The target is a bacterial protein containing a LAGLIDADG homing endonuclease domain.

Target sequence: MNKEEQIKFIEDNYPMEKHIRSKRYMRHTFFSKIETEMQAYLLGLYASDGNINEKRKTFRIHLSYDDAYIVNYFKDIICPTARTFVIERGKQKIGRHGEIYECATTYSVDINSTTLCQDLVALGLGYRKT

Starting minibinder: ERITVRELREFLREVLEEAESDFAFDILIRMSRYYKGKSSRARRLFAALFAAVATGDRESVREIVDILMRDAESQ

All structures and binding changes here are computed predictions, not measurements.

Trial 1 makes two swaps in the binder, Ile29Ser and Ala47Trp. Ile29, in helix 2, rests on the target's Leu123, Gly124 and Leu125, while Ala47, in helix 3, sits against its Tyr41, Gly44 and Leu45. Given these swaps, the variant is expected to bind less well than the starting design, which remains the baseline. Trp47 adds contacts with the target's Leu63 and Ser48, but Ser29 keeps only Leu125, and binder Arg44 and Phe50 each lose some packing. Lost hydrophobic contact or crowding by tryptophan could be responsible.

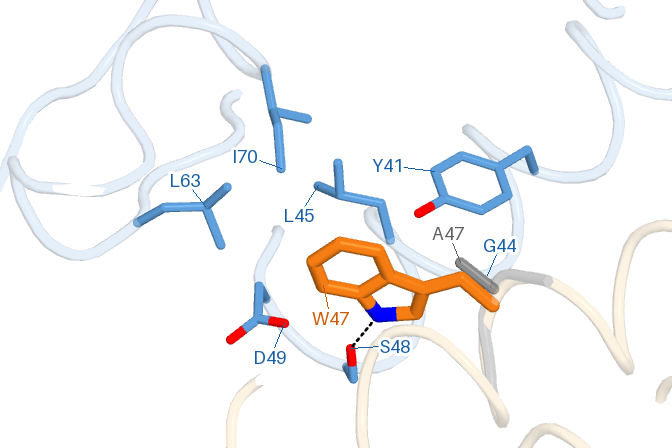
Ala47Trp near the target's Tyr41, Gly44 and Leu45, with the old side chain gray, the new one orange and target residues blue. Only one of the repeated predictions is pictured each time, with dashes for its possible hydrogen bonds; the text follows the consensus of the predictions, so the two can differ.

Trial 2 pairs Phe46Ile with Ala54Val in helix 3, where the old residues only graze the target's Ser48 and Ala40, respectively. Once these swaps are made, the predicted interaction is about as strong as before, so the baseline stays. Ile46 remains marginal, and Val54 packs against Ala40, perhaps too small an addition to matter.

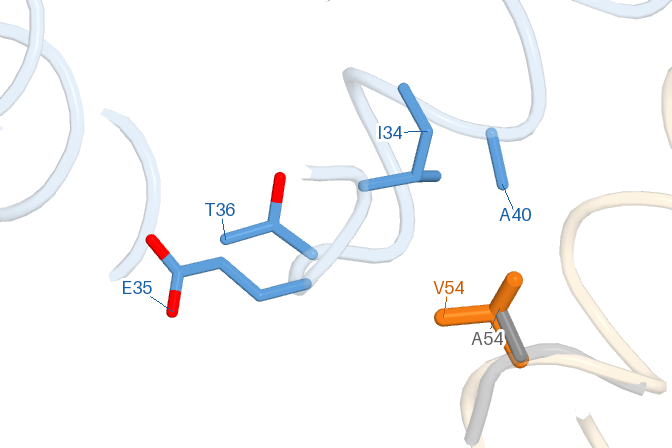
Ala54Val beside the target's Ile34, Glu35, Thr36 and Ala40.

Trial 3 combines Ile29Arg, at the target's Leu123 to Leu125 loop, with Phe46Trp, on the fringe of its Ser48. The result is likely a far poorer binder than the baseline. The variant cannot be placed reliably on the target, though a charge on a leucine patch is a plausible cause.

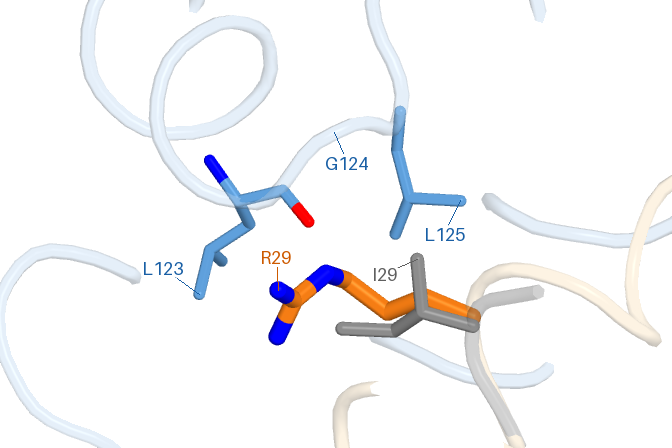
Ile29Arg, overlaid on the baseline pose, with the target's Leu123, Gly124 and Leu125.

Trial 4 tests Glu1Asp and Arg44Gln. Glu1 brushes the target's Lys129, and Arg44 forms a salt bridge with its Asp67 and leans on Ile70. The model suggests that the pair leaves affinity about where it was, and neither swap is kept. Asp1 stays peripheral, while Gln44 retains Ile70 without the salt bridge, which therefore seems dispensable here.

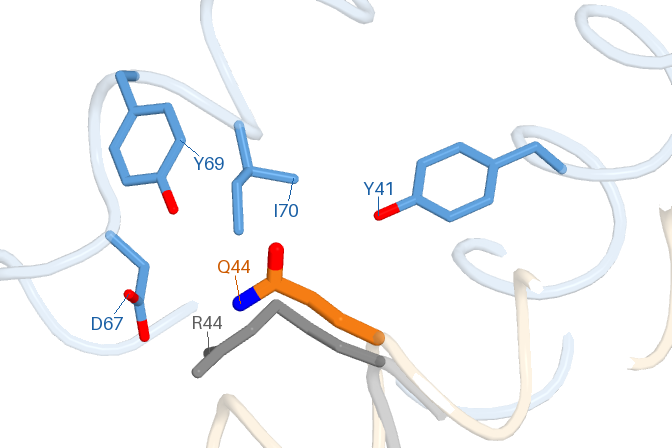
Arg44Gln with the target's Tyr41, Asp67, Tyr69 and Ile70.

Trial 5 brings Phe25Glu and Ile29Met to helix 2, where Phe25 meets the target's Ala40 and Ile29 its leucine loop. Given these swaps, the variant is expected to fall far short of the baseline. No dependable pose emerges. Methionine is still hydrophobic, so glutamate facing a nonpolar surface is the likelier culprit.

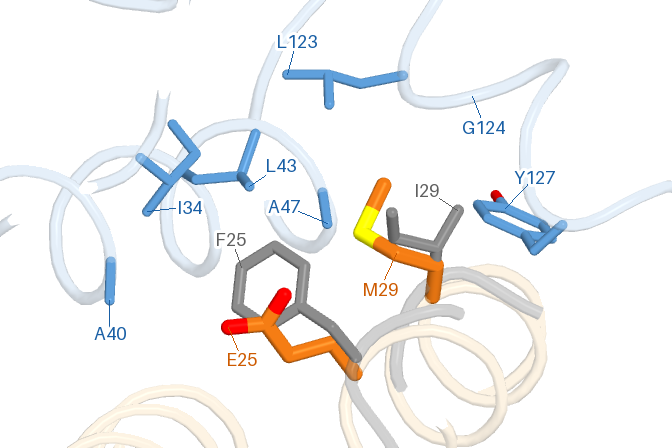
Phe25Glu and Ile29Met near the target's Ala40, Leu43, Leu123 and Gly124.

Trial 6 makes Ala47Phe and Phe50Leu. Both old residues lie on one target helix, Ala47 against Tyr41, Gly44 and Leu45, and Phe50 against Ala40, Leu43 and Gly44. With these in place, the predicted interaction is severely undermined, and the binder's placement is uncertain. Glycine leaves a shallow surface, which may suit a flat ring at 50 while offering little room for one at 47.

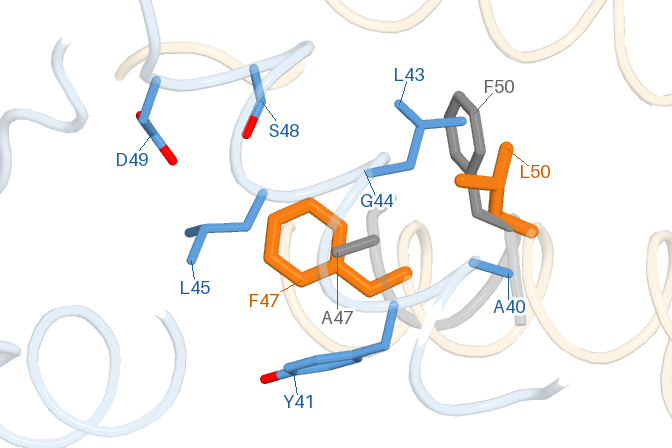
Ala47Phe and Phe50Leu over the target's Ala40, Tyr41, Leu43, Gly44 and Leu45.

Trial 7 applies Phe25Trp and Phe50Asn to two rings that share the target's Ala40. This is likely a much poorer binder than the baseline, with no trustworthy pose. Asparagine probably covers the nonpolar patch badly, although the larger tryptophan could also interfere.

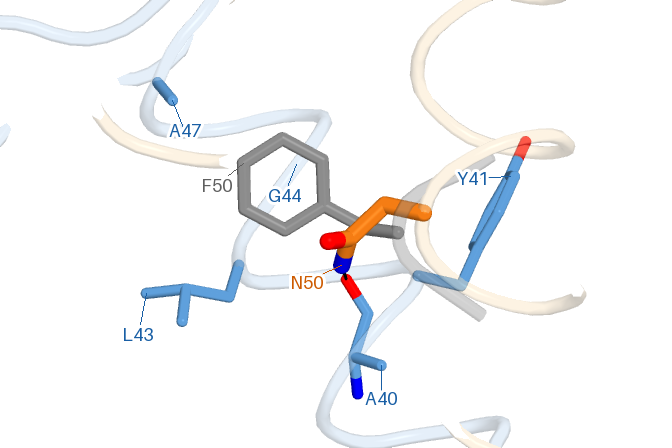
Phe50Asn facing the target's Ala40, Leu43 and Gly44.

Trial 8 returns to the light contacts with the target's Ser48 and Ala40, using Phe46Tyr and Ala54Phe. The model suggests that affinity ends up far higher than before, and the variant becomes the baseline. Tyr46 packs against the target's Ala47 and Ser48, while Phe54 spreads across its Ile34, Glu35, Thr36, Glu37 and Ala40. The ring seems to cover surface beyond the reach of alanine or valine, though either swap may contribute.

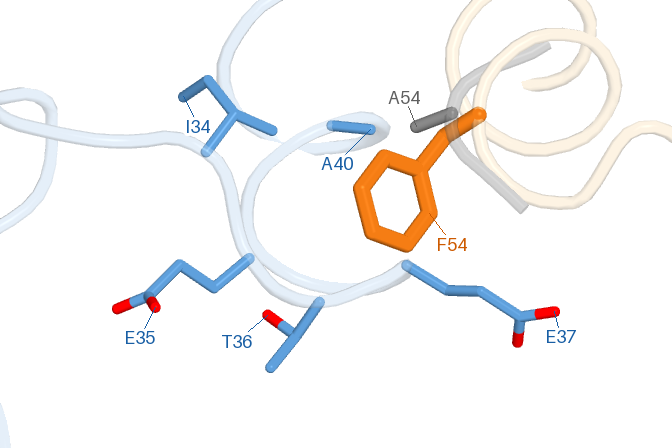
Ala54Phe alongside the target's Ile34, Glu35, Thr36, Glu37 and Ala40.

Trial 9 introduces Arg44Glu and Phe50Ile. In this baseline, Arg44 rests on the target's Ile70, and Phe50 still covers Ala40, Leu43 and Gly44. Given these swaps, the variant is expected to bind far less well. Glu44 hydrogen-bonds to the target's Tyr41 and Tyr69, but Ile50 reaches only Gly44, and binder Lys36 loses a hydrogen bond to the backbone of target Ala47. The new polar contacts apparently cannot offset these losses, and glutamate near the target's Asp67 may add a cost.

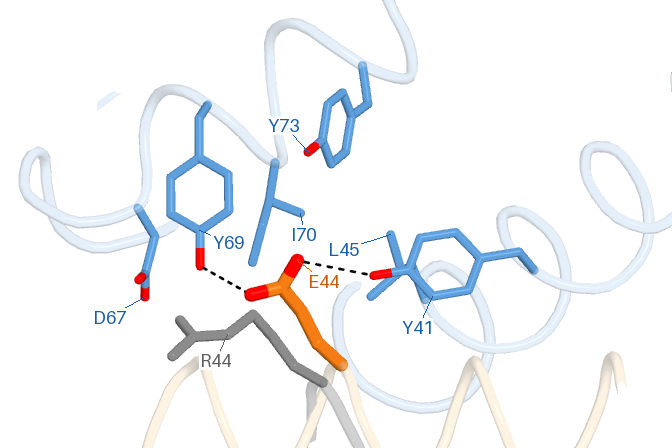
Arg44Glu among the target's Tyr41, Asp67, Tyr69 and Ile70.

Trial 10 couples Arg43Ile with Phe50His. Arg43 lies against the target's Ser48 and forms salt bridges with Asp49 and Asp67, while Phe50 occupies its patch around Gly44. Once both are replaced, the modelled interaction is greatly weakened and the pose becomes unreliable. Isoleucine cannot pair with aspartates, and histidine's ring may be too polar.

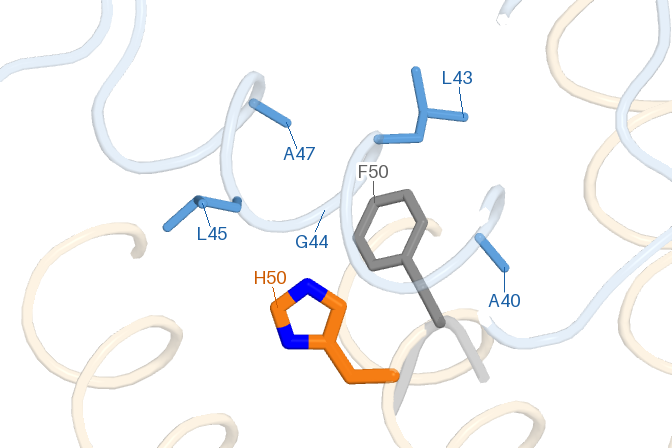
Phe50His against the target's Ala40, Leu43 and Gly44.

Trial 11 makes Ser32Val and Tyr46Ser. Both old residues touch the target's Ala47; Ser32 also hydrogen-bonds to its Arg128, and Tyr46 meets its Ser48. The variant is likely a far poorer binder, and no convincing complex is found. Removing a hydrogen-bonding hydroxyl and a large ring together may leave this edge unsupported.

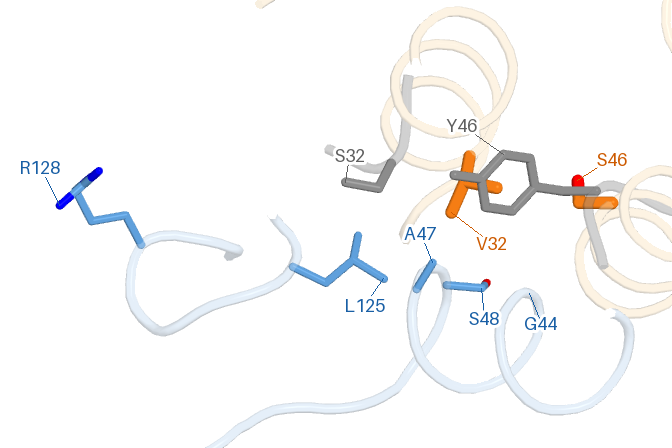
Ser32Val and Tyr46Ser near the target's Ala47, Ser48 and Arg128.

Trial 12 tries Arg43Glu, at the target's Asp49 and Asp67, together with Phe50Leu, over its Gly44. The model suggests that affinity drops sharply, and it cannot settle on a pose. Repulsion from the aspartates is plausible, but Phe50Leu also features in the large loss of trial 6.

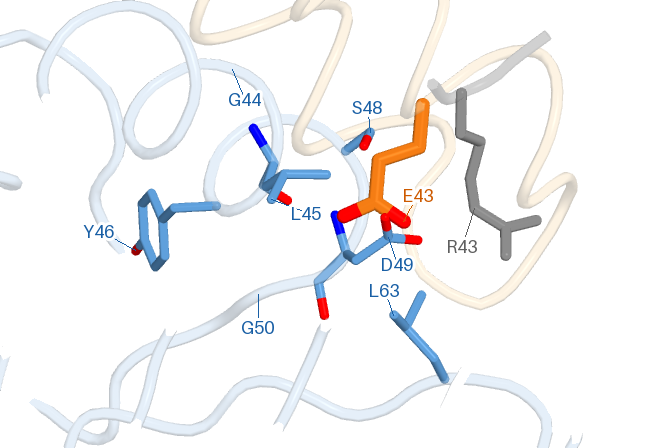
Arg43Glu, superimposed on the baseline pose, beside the target's Ser48, Asp49 and Gly50.

Trial 13 combines Ala47Gly and Ala51Leu. Binder Ala47 nestles against the target's Tyr41, Gly44 and Leu45, whereas Ala51 only skims its Glu37, Ala40 and Tyr41. Given these swaps, the variant is expected to fall short of the baseline. Leu51 packs on Glu37, but Gly47 scarcely reaches the target, and binder Ser32, Lys36 and Ser40 each lose a contact. Glycine probably leaves a gap and may loosen the helix.

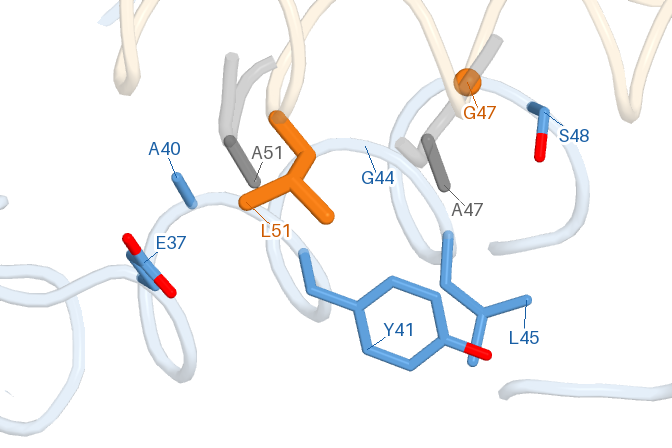
Ala47Gly and Ala51Leu along the target's Glu37, Tyr41, Gly44 and Leu45.

Trial 14 tests Asp22Lys and Thr55Arg. Asp22 has no lasting contact with the target, and Thr55 rests against its Glu37. Once these swaps are made, the predicted interaction is strengthened, and both enter the baseline. Arg55 keeps the packing and adds a salt bridge to Glu37. That is the likelier explanation, as Lys22 makes no stable contact, although it too shifts the binder's charge.

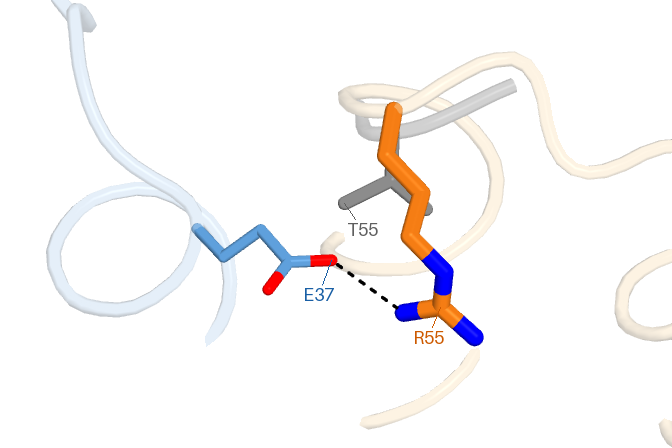
Thr55Arg next to the target's Glu37.

Trial 15 makes Phe50Lys and Phe54Ile, replacing rings that together cover the target from its Ile34 loop to Gly44. The result is likely a far poorer binder than the baseline, and its position is uncertain. Lysine brings charge to a nonpolar patch, and isoleucine probably covers less of the loop.

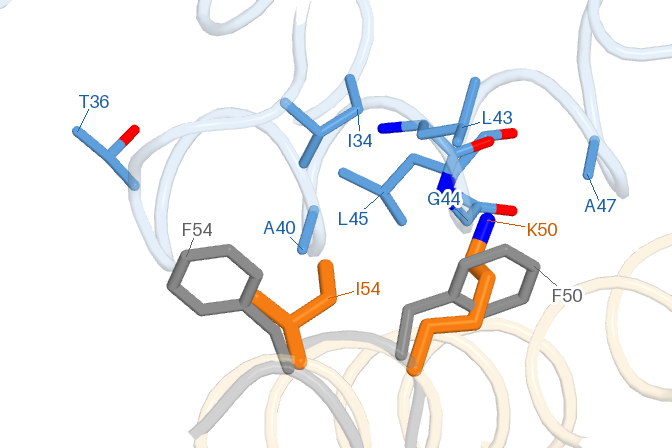
Phe50Lys and Phe54Ile, laid onto the baseline pose, with the target's Ile34, Thr36, Ala40, Leu43 and Gly44.

Trial 16 pairs Arg33Pro with Ala47Val. Arg33 grazes the target's Lys129, and binder Ala47 sits on Tyr41, Gly44 and Leu45. The model suggests that affinity stays about level, so the baseline is unchanged. Val47 keeps the same partners and Pro33 has none. Binder Phe50 gains the target's Ala47, while Lys36 and Arg43 lose packing around its Ser48. Valine appears to fit, though proline in a helix could mask a benefit.

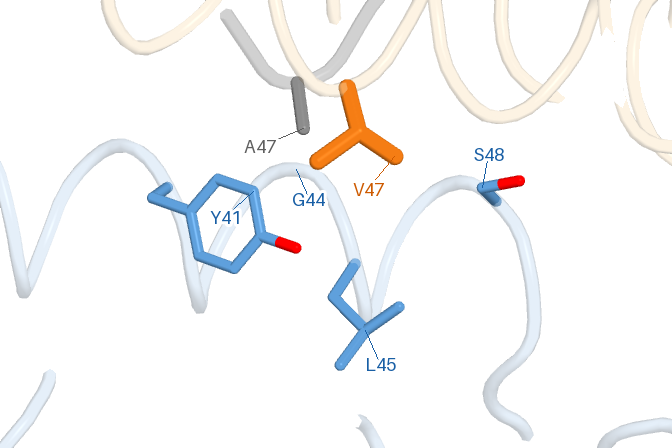
Ala47Val facing the target's Tyr41, Gly44, Leu45 and Ser48.

Trial 17 applies Ala47Gly and Phe50Gln to the two residues flanking the target's Gly44. Given these swaps, the variant is expected to trail the baseline by a wide margin, and it has no credible pose. Both remove nonpolar surface from the middle of the interface, the probable cause.

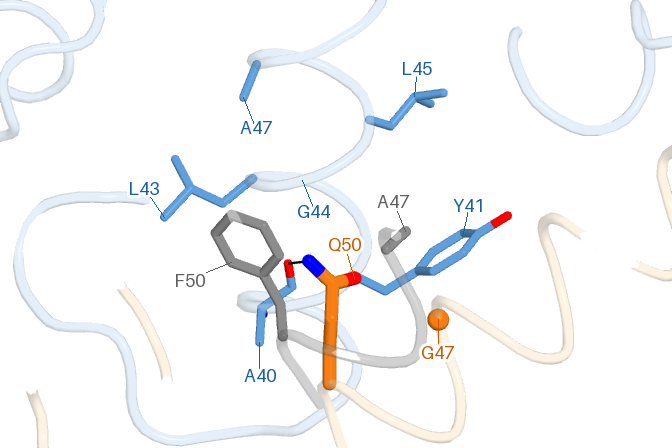
Ala47Gly and Phe50Gln near the target's Tyr41, Leu43, Gly44 and Leu45.

Trial 18 combines Glu10Arg, in helix 1 and without steady target contact, with Ala47Val, over the target's Tyr41, Gly44 and Leu45. With both made, the predicted interaction is strengthened, and this becomes the baseline. Val47 keeps those neighbours, Arg10 gains none, and binder Arg33 lies against the target's like-charged Arg128. Arg43 loses its bridge to the target's Asp67. These contacts do not explain the gain; a snugger fit or the changed overall charge might.

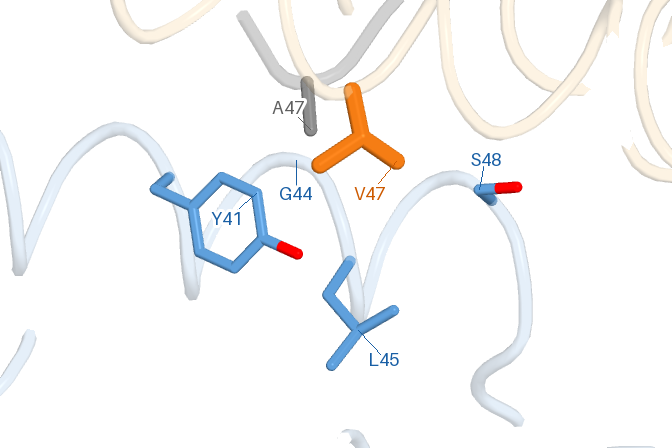
Ala47Val with the target's Tyr41, Gly44, Leu45 and Ser48.

Trial 19 makes Ile29Val, at the target's Leu123 to Leu125 loop, and Arg43Asp, at the salt bridge to its Asp49. The variant is likely a far poorer binder than the baseline. Val29 no longer reaches Leu123, and Asp43 hydrogen-bonds to the target's Ser48 but sits close to Asp49. Binder Arg44 also loses a bridge to Asp49, and Lys36 a backbone hydrogen bond. Charge repulsion probably compounds the reduced packing.

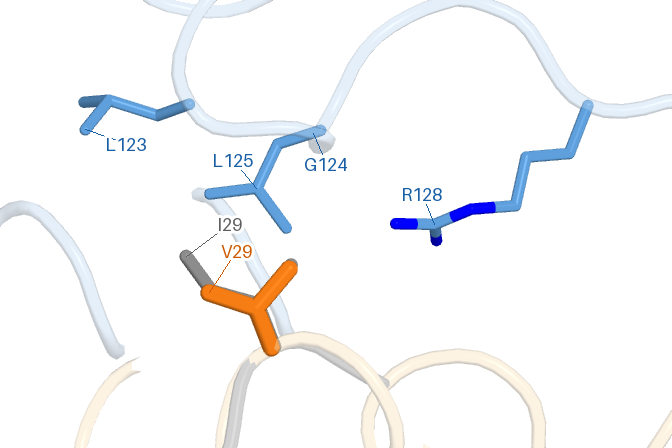
Ile29Val by the target's Leu123, Gly124, Leu125 and Arg128.

The best design is that of trial 18, predicted to bind far better than the start. It carries Glu10Arg, Asp22Lys, Phe46Tyr, Ala47Val, Ala54Phe and Thr55Arg.

Final sequence: ERITVRELRRFLREVLEEAESKFAFDILIRMSRYYKGKSSRARRLYVALFAAVFRGDRESVREIVDILMRDAESQ

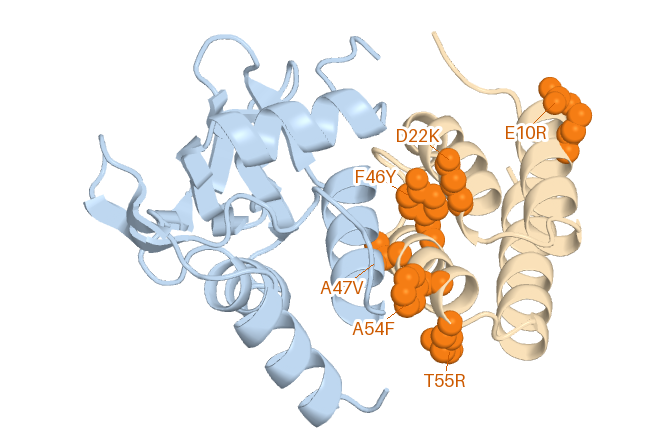
The final complex, with the target pale blue, the binder pale orange and side chains that differ from the start as orange spheres.

The predictions favor a hydrophobic core centred on the target's helix around Gly44. On the binder, that means Phe50 over Leu43 and Gly44, a small nonpolar alanine or valine at 47, and large rings at 54, across the Ile34 to Ala40 stretch, and at 46, beside Ser48. From helix 2, Phe25 covers the target's Ile34 and Ala40, and Ile29 its leucine loop. Around this core they favor arginine at 43 and 55, facing the target's Asp49 and Glu37, with Lys36 hydrogen-bonding to the target backbone. Arginine at 44 seems less essential.

They disfavor replacing Phe50, placing glycine or a bulky ring at 47, shrinking or charging 29, and putting acidic residues at 25, 43 or 44. Because every trial changes two residues, these preferences are inferred from pairs, and the recurring ones deserve the most trust.